Interviewer: The target is protein adenylyltransferase, with this sequence: MITLQEIINTIRKLKDEIKKKYKVTSIGVFGSYIRAEQKEDSDIDILVDFADGADLIDLIELENFLIERLNFKVDVVPKRALREEFKDAILREVAYI

The starting nanobody, numbered sequentially along its chain, is: QVQLQESGGGLVQPGGSLRLSCAASGYSLRVFIMNWVRQAPGEGREWVSGIFRNSGNKYYADSVKGRFTIARDNVKNTLYLLMDSLKSDDTAVYYCAREVYDPPADEFREYWGQGTQVTVSS

Computed backbone of the complex, before any changes:
């Protein structure tokens, strides 16, 4: 099972490439890995803020890129998909990279 | 176009339980988040609970935490809300909502159902 610190370290090393290639302005980890509730089959939850002009292809390609580099299931969630009330709960726990 | 239909509402006594369902139909390539939102008479809408479609991570409003359970069945494309220990304050119309990417429109959108009435009589 991958650790939270390994996830963060891996993404930190890739951050410049992620931002350039997939139009990312910020990236963080949230969900079960932050809460230490992850199971062996848990997805790694990644919150991403995308620059204007980003589309579904950018999201899918980023998700596949992270799955390949982390060798684990990854669920990329765009920040703009969060409702205001839901956003507060997520933003309180997110670890930005 | 995604269409959402809630069901399972009704009249129940305080302390009772209900199970709400929200079935989705239509076409959507990527659903990110599925939510329950409620609106009591004369009040604004209040977010109740949300679940991430893929990961299954769940979030609850403080007012329902410990009493309500959100769940989804991705095979049936159905969202659930299991409500226990119901109080008169839970009386409202309950809506499901989805945060999606809509390929025909090439944008992020939020789709809403028509709502189901829950009444907890005191």
């Amino acid at each position: 099972m991958i650790t939270l610190q390994e996830i963060i370290n891996t993404i930190r090393k890739l951050k410049d490439e992620i931002k350039k290639k997939y139009k990312v302005t910020s990236i963080g980890v949230f969900g079960s890995y932050i809460r230490a509730e992850q199971k062996e089959d848990s997805d790694i939850d990644i919150l991403v803020d995308f620059a204007d002009g980003a589309d579904l292809i950018d999201l899918i390609e980023l998700e596949n890129f992270l799955i390949e580099r982390l060798n684990f299931k990854v669920d990329v969630v765009p920040k703009r998909a969060l409702r205001e009330e839901f956003k507060d709960a997520i933003l309180r726990e997110v670890a930005y990279i | 176009q995604v269409q959402l239909q809630e069901s399972g509402g009704g009249l129940v006594q305080p302390g009772g339980s209900l199970r709400l369902s929200c079935a989705a139909s239509g076409y959507s390539l990527r659903v990110f988040i599925m939510n329950w939102v409620r609106q009591a008479p004369g009040e604004g809408r209040e977010w109740v609970s949300g679940i991430f479609r893929n990961s299954g991570n769940k979030y609850y409003a403080d007012s329902v935490k410990g009493r309500f359970t959100i769940a989804r069945d991705n095979v049936k494309n159905t969202l659930y809300l299991l409500m226990d220990s119901l109080k008169s304050d839970d009386t409202a119309v309950y809506y499901c909502a989805r945060e999606v990417y809509d390929p025909p429109a090439d944008e992020f959108r939020e789709y809403w159902g028509q709502g189901t009435q829950v009444t907890v009589s005191s």

Designer: Every structure and outcome here comes from computational prediction, with nothing measured in an assay.

Interviewer: What does the binder step I33->A + Y101->W do?

Designer: Predicted affinity increases, making this the running best. In CDR3, Y101 touches only target L56, whereas W101 spreads across D55, L56 and L59. In CDR1, A33 gives up target L82 but keeps F86. The broader ring plausibly covers more hydrophobic surface, though the two mutations share the credit.

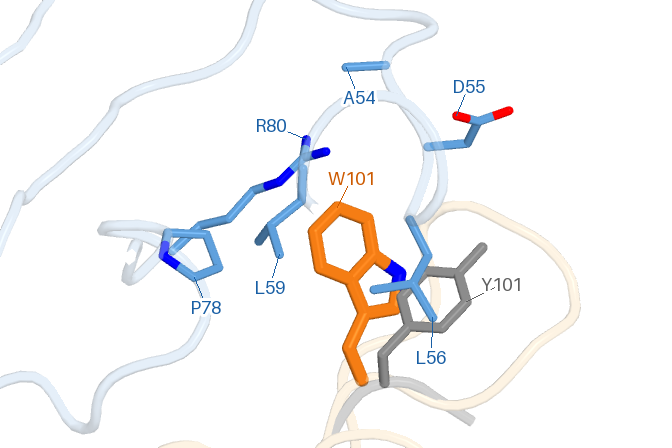
Binder Y101->W near target D55, L56 and L59, with the old side chain gray, the new one orange and target residues blue. Each close-up shows one of several predicted models, with close polar atoms joined by dashes; only those that persist from model to model count as bonds in the text.

Interviewer: What about N54->K + N57->T in CDR2?

Designer: Predicted binding is essentially unchanged, so neither is kept. K54 replaces a marginal contact with a salt bridge to target E63 and a hydrogen bond to the V74 backbone. T57 still bonds to target D45 but loses the bonds to R35 and S32. Gains and losses may cancel.

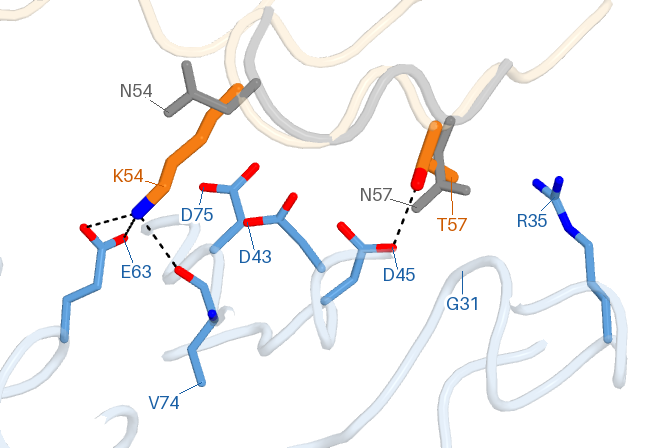
Binder N54->K + N57->T with target R35, D45, E63 and V74.

Interviewer: And N57->Q + W101->N?

Designer: Predicted affinity decreases sharply, and the running best stands. The variant has no reliable placement, so its contacts are unknown. I infer that asparagine covers target L56 and L59 poorly, while the longer glutamine may disturb the bonds to target R35 and D45.

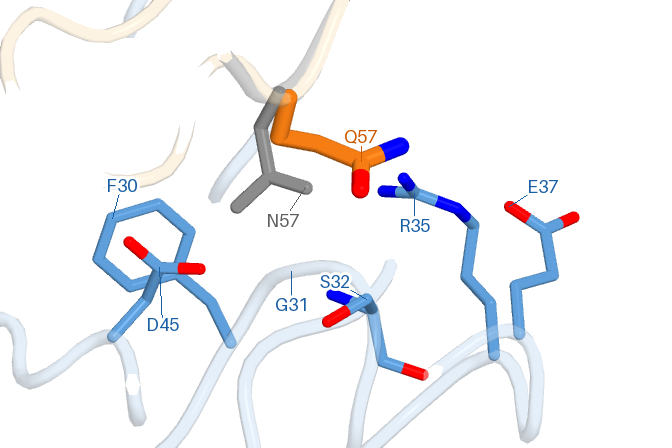
Binder N57->Q, overlaid on the earlier design's pose, near target S32, R35 and D45.

Interviewer: How does N35->F + I51->V fare?

Designer: It underperforms badly in silico and is dropped. Binder N35 lies against target R83 and F86, while binder I51 only grazes F86. The mutated complex is too uncertain to show which change does the damage.

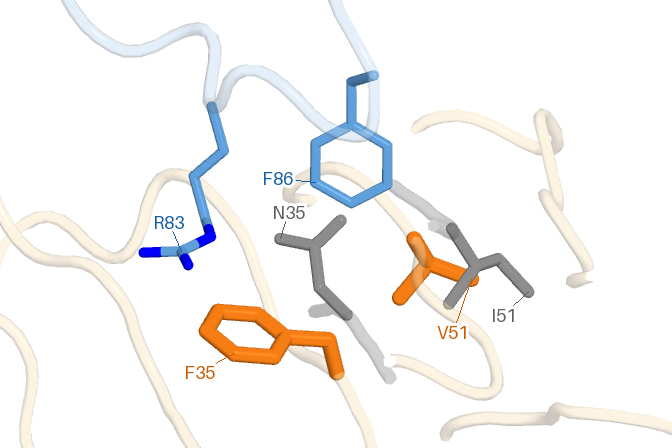
Binder N35->F + I51->V beside target R83 and F86.

Interviewer: What happens with F52->L + N54->K + E99->N?

Designer: This step is predicted to boost binding, and all three carry forward. L52 keeps target F30, V77 and F86 while releasing L82 and I90. K54 forms a salt bridge with target E63 as binder R30 loses its own, and binder S55 gains hydrogen bonds to target D75. Position 99 trades packing on target A81 and R83 for a bond to the R83 backbone. Lysine suits the acidic patch, but its contribution is not isolated.

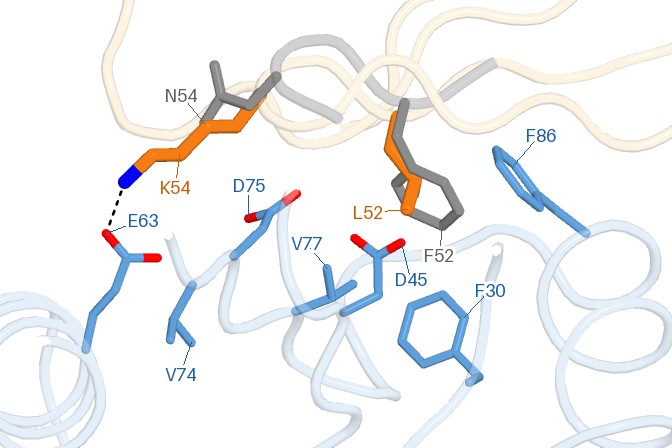
Binder F52->L + N54->K with target F30, E63, D75, V77 and F86.

Interviewer: And R30->Y + P103->Y?

Designer: The pair is predicted to stabilize the complex and becomes the running best. Binder R30 by now touches only target L56, whereas Y30 covers L56, L59 and I60, a hydrophobic patch that probably suits a ring better than a charge. Y103 keeps proline's contact with target L56 but loses D55. Binder N99 also shifts its backbone partner from target R83 to A81.

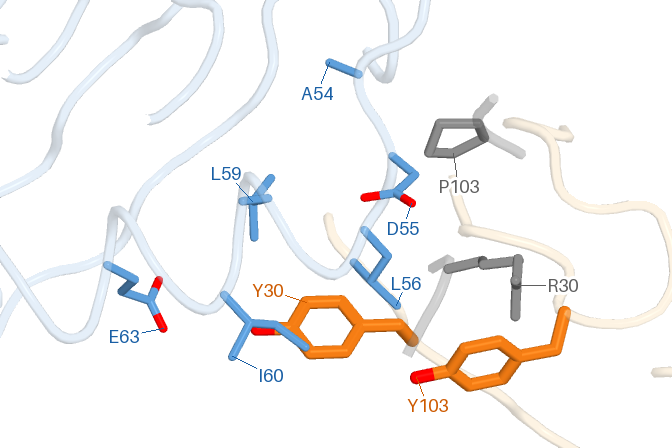
Binder R30->Y + P103->Y near target D55, L56, L59 and I60.

Interviewer: What comes of L52->H + W101->V?

Designer: Predicted affinity decreases steeply, so both are discarded. No dependable pose emerges. Histidine probably brings unwelcome polarity to target F30, V77 and F86, where leucine sits, and valine may be too short to replace tryptophan against target D55 and L56.

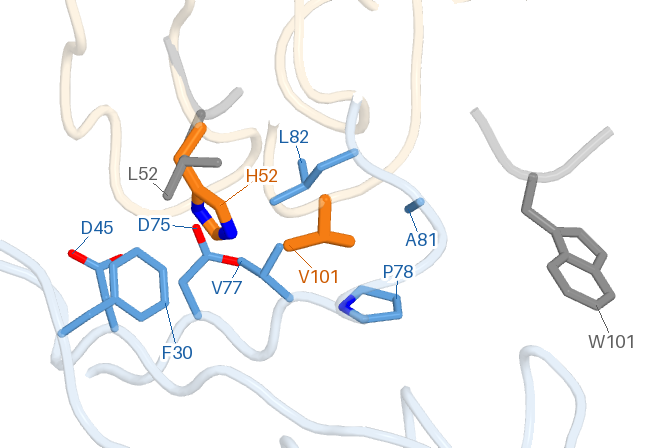
Binder L52->H + W101->V, overlaid on the earlier design's pose, with target F30, V77 and P78.

Interviewer: How about K54->N + N99->D + W101->F?

Designer: It is predicted to diminish binding greatly and is not kept. Without a trustworthy structure, I can only reason from the old contacts. Asparagine lacks the charge that pairs with target E63, aspartate puts a charge beside the target A81 backbone, and phenylalanine offers target D55 and L56 less surface.

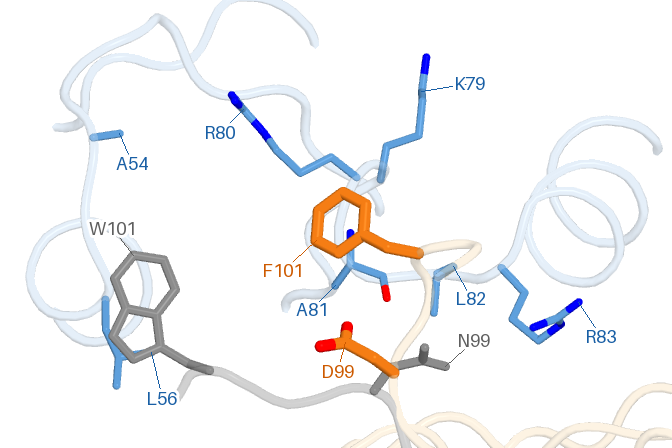
Binder N99->D + W101->F, overlaid on the earlier design's pose, near target L56, A81 and R83.

Interviewer: What does Y30->H + F32->R + N57->M give?

Designer: It underperforms the running best in silico. R32 loses phenylalanine's contact with target P78 but gains salt bridges to E63 and D75. H30 retains only target L56 of tyrosine's three partners, and M57 replaces hydrogen bonds to target R35 and D45 with packing on G31, S32 and R35. The new charge pairs apparently cannot repay those losses.

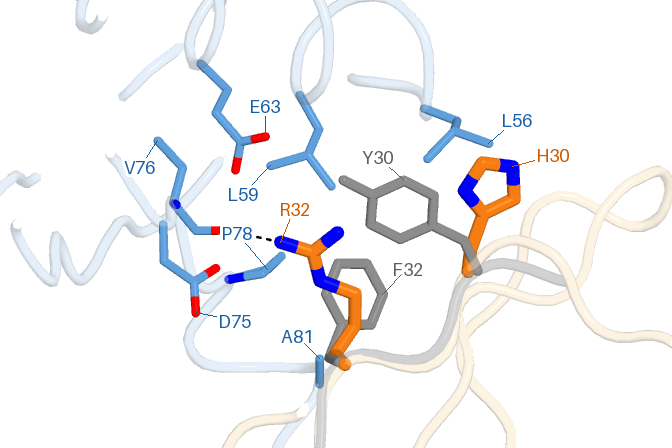
Binder Y30->H + F32->R with target L56, L59, E63 and D75.

Interviewer: And Y30->Q + G50->I?

Designer: This pair is predicted to destabilize the complex severely and is set aside. Its binding geometry is unresolved. Glutamine removes the ring covering target L56, L59 and I60, and isoleucine may crowd the spot where glycine just brushes target F86.

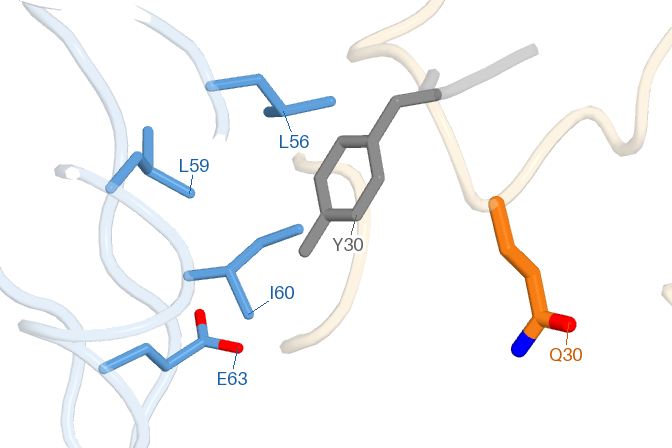
Binder Y30->Q, overlaid on the earlier design's pose, beside target L56, L59 and I60.

Interviewer: What is the effect of K54->S + N99->E + W101->Y?

Designer: Predicted affinity decreases by a wide margin, so the running best stays. S54 bonds to target D43 but gives up the E63 salt bridge and the V74 backbone bond. E99 touches target A81 and L82 without asparagine's hydrogen bond, and Y101 keeps only target L56. The lost polar links are a plausible cause.

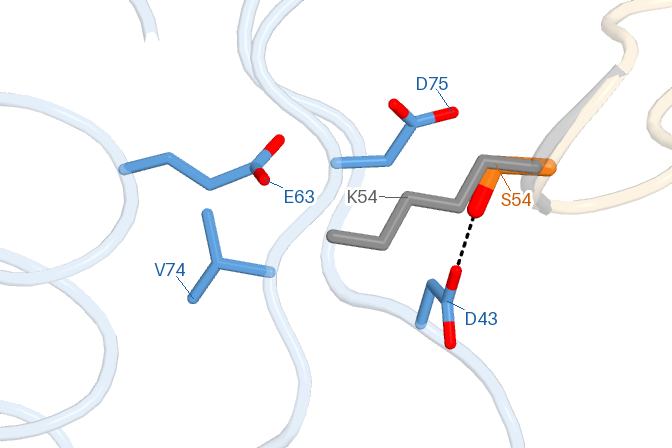
Binder K54->S with target D43, E63, V74 and D75.

Interviewer: And M34->S + K54->N + N99->T?

Designer: It underperforms heavily in silico and is dropped. Binder position 34 hardly meets the target either way, and T99 preserves the bond to target A81. N54 bonds to target D75 but loses E63 and V74, which makes the missing lysine my main suspect. However, binder Y30 also loses target L59, and binder N57 its bond to target R35.

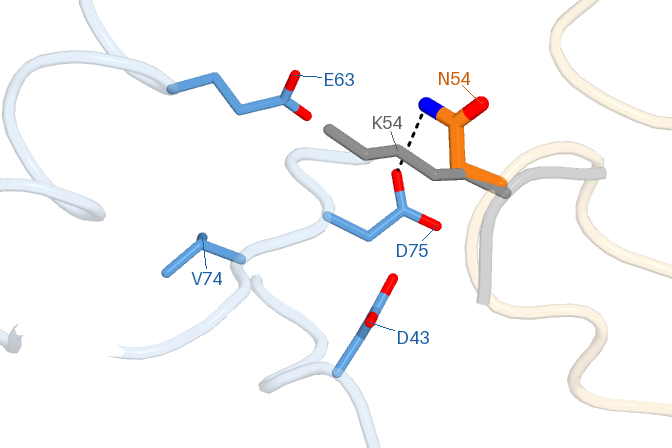
Binder K54->N near target E63, V74 and D75.

Interviewer: How does F32->L + I51->F compare?

Designer: The step is predicted to diminish binding, so neither stays. Binder F32 spans target L59, P78 and A81, whereas leucine reaches only P78. F51 remains as peripheral as isoleucine. The lost aromatic coverage may outweigh gains elsewhere, including a salt bridge from binder D62 to target R92.

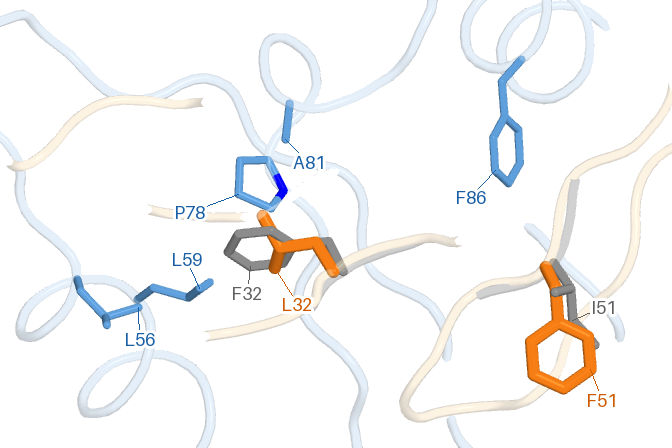
Binder F32->L + I51->F with target L59, P78, A81 and F86.

Interviewer: What about G50->I + W101->E?

Designer: Predicted affinity decreases drastically, and the pair is rejected. There is no credible pose to inspect. Glutamate would replace a ring lying on target D55 and L56 with a charge that D55 may repel, and bulk at binder position 50 may again be hard to fit.

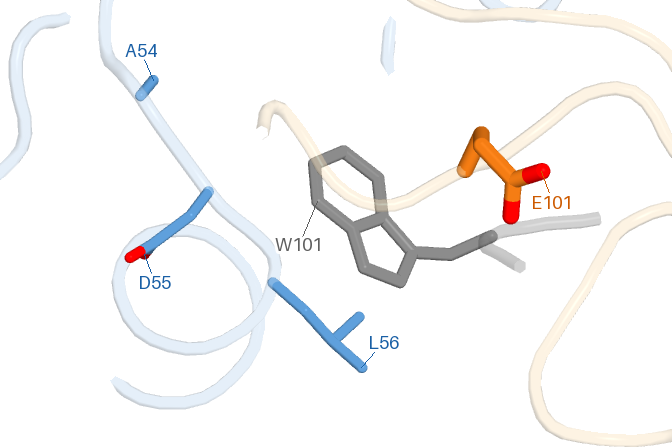
Binder W101->E beside target A54, D55 and L56.

Interviewer: And N57->T + F108->Y?

Designer: This outperforms the running best in silico and takes its place. T57 keeps the hydrogen bond to target D45 and loses the one to R35. Y108 rests on target P78, R80 and A81, just as phenylalanine does. Binder Y59 gains a bond to the target G31 backbone, which may help, but the mutated residues' own contacts do not explain the gain.

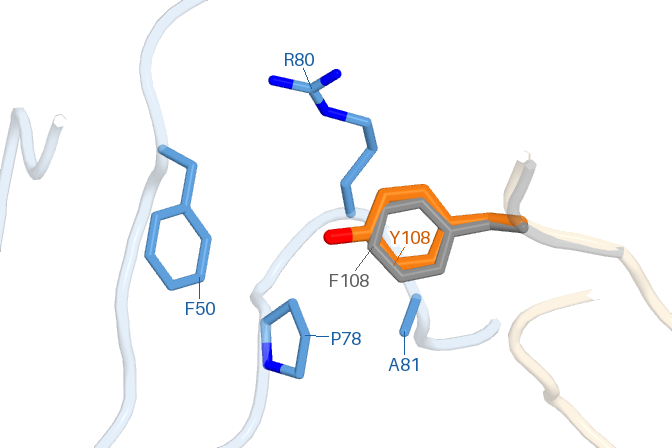
Binder F108->Y with target P78, R80 and A81.

Interviewer: What does W101->Y + P104->E + D106->G do in CDR3?

Designer: Predicted affinity holds level, and the running best is retained. Y101 keeps target L56 while losing D55, and binder positions 104 and 106 make no lasting contact before or after. Tyrosine therefore seems an adequate ring at 101 in this setting.

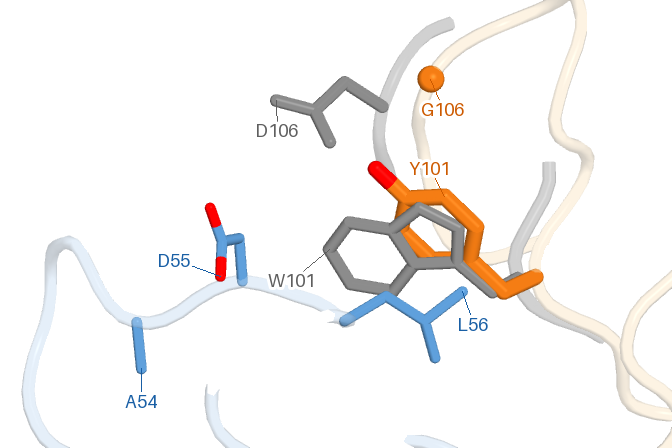
Binder W101->Y + D106->G with target A54, D55 and L56.

Interviewer: How about N99->T + Y108->F?

Designer: The pair is predicted to destabilize the complex and is left behind. Both residues keep their predecessors' contacts around target A81, so the cause may be indirect: binder Y30 loses target L59, and binder Y59 loses its bond to target G31.

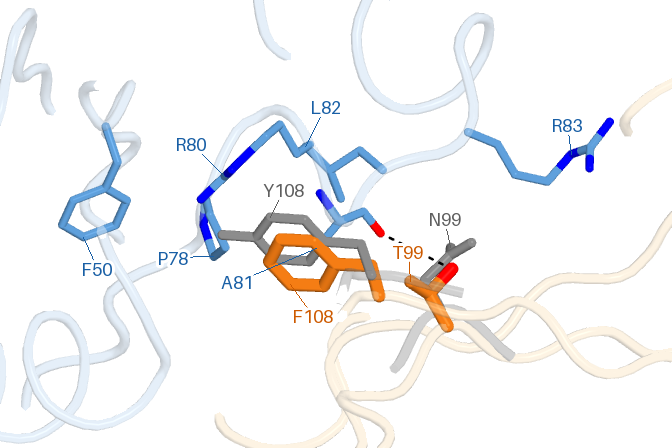
Binder N99->T + Y108->F near target P78, R80 and A81.

Interviewer: And M34->S + K58->A?

Designer: There is no appreciable change in predicted binding, so neither is adopted. S34 stays at the fringe of target F86, and A58 loses a hydrogen bond from its backbone to target R35. Both positions appear tolerant, suggesting that M34->S is not the main problem in its earlier combination.

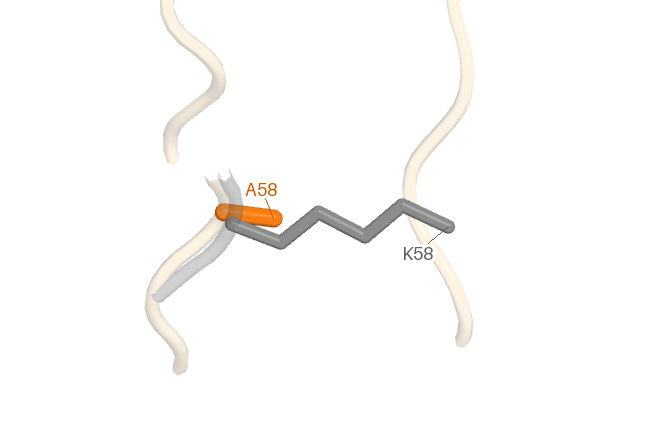
Binder K58->A, with no target residue close enough to be drawn.

Interviewer: What happens with N35->F + Y108->W?

Designer: Predicted affinity decreases, and the running best holds. Both side chains touch more: F35 adds target F86 to R83, and W108 adds target D55 and L59. Yet binder V37 loses target R83, and binder Y59 its bond to target G31. The extra bulk may nudge other contacts out of place.

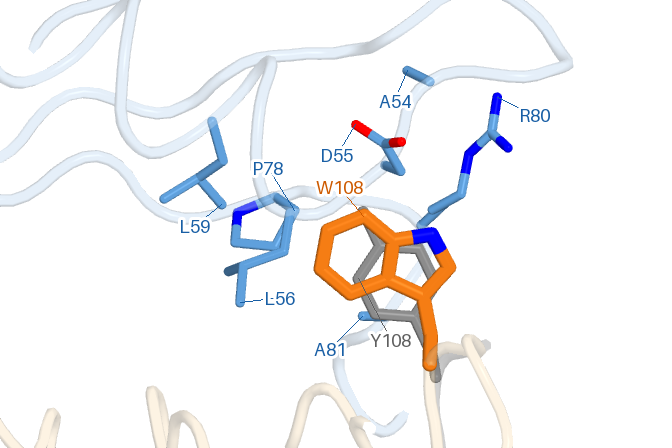
Binder Y108->W with target D55, L59, P78, R80 and A81.

Interviewer: Which design comes out best overall?

Designer: The one carrying R30->Y + I33->A + F52->L + N54->K + N57->T + E99->N + Y101->W + P103->Y + F108->Y. It far outperforms the start in silico, and its interface is predicted with confidence.

Its sequence is: QVQLQESGGGLVQPGGSLRLSCAASGYSLYVFAMNWVRQAPGEGREWVSGILRKSGTKYYADSVKGRFTIARDNVKNTLYLLMDSLKSDDTAVYYCARNVWDYPADEYREYWGQGTQVTVSS

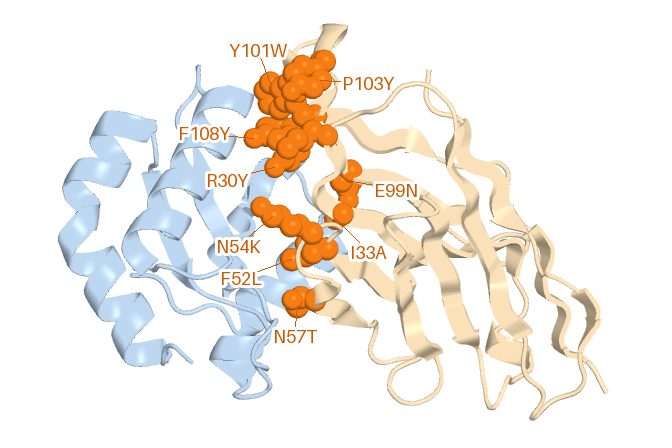
The whole final complex, with the target pale blue, the binder pale orange and side chains that differ from the start as orange spheres.

Interviewer: What does this target want from a binder?

Designer: The predictions favor aromatic coverage of target L56, L59 and I60 and the nearby P78, R80 and A81, supplied by binder Y30, F32, Y103, Y108 and tryptophan or tyrosine at 101. Another hydrophobic patch, around target F30, V77 and F86, takes binder A33, W47, L52 and Y59.

They also favor matched polar partners: lysine at binder 54 for target E63, small hydrogen-bonding side chains at binder 55 and 57 for target D75 and D45, and asparagine at binder 99 for the target A81 backbone. Binder E110 pairs with target R83.

They disfavor variants that lose the lysine at 54, put non-aromatic residues at 32 or 101, make 30 or 52 more polar, or add bulk at 35 or 50. Since the mutations come in groups, these preferences are inferences. An added contact is no guarantee of higher predicted affinity, especially when established ones are lost alongside it.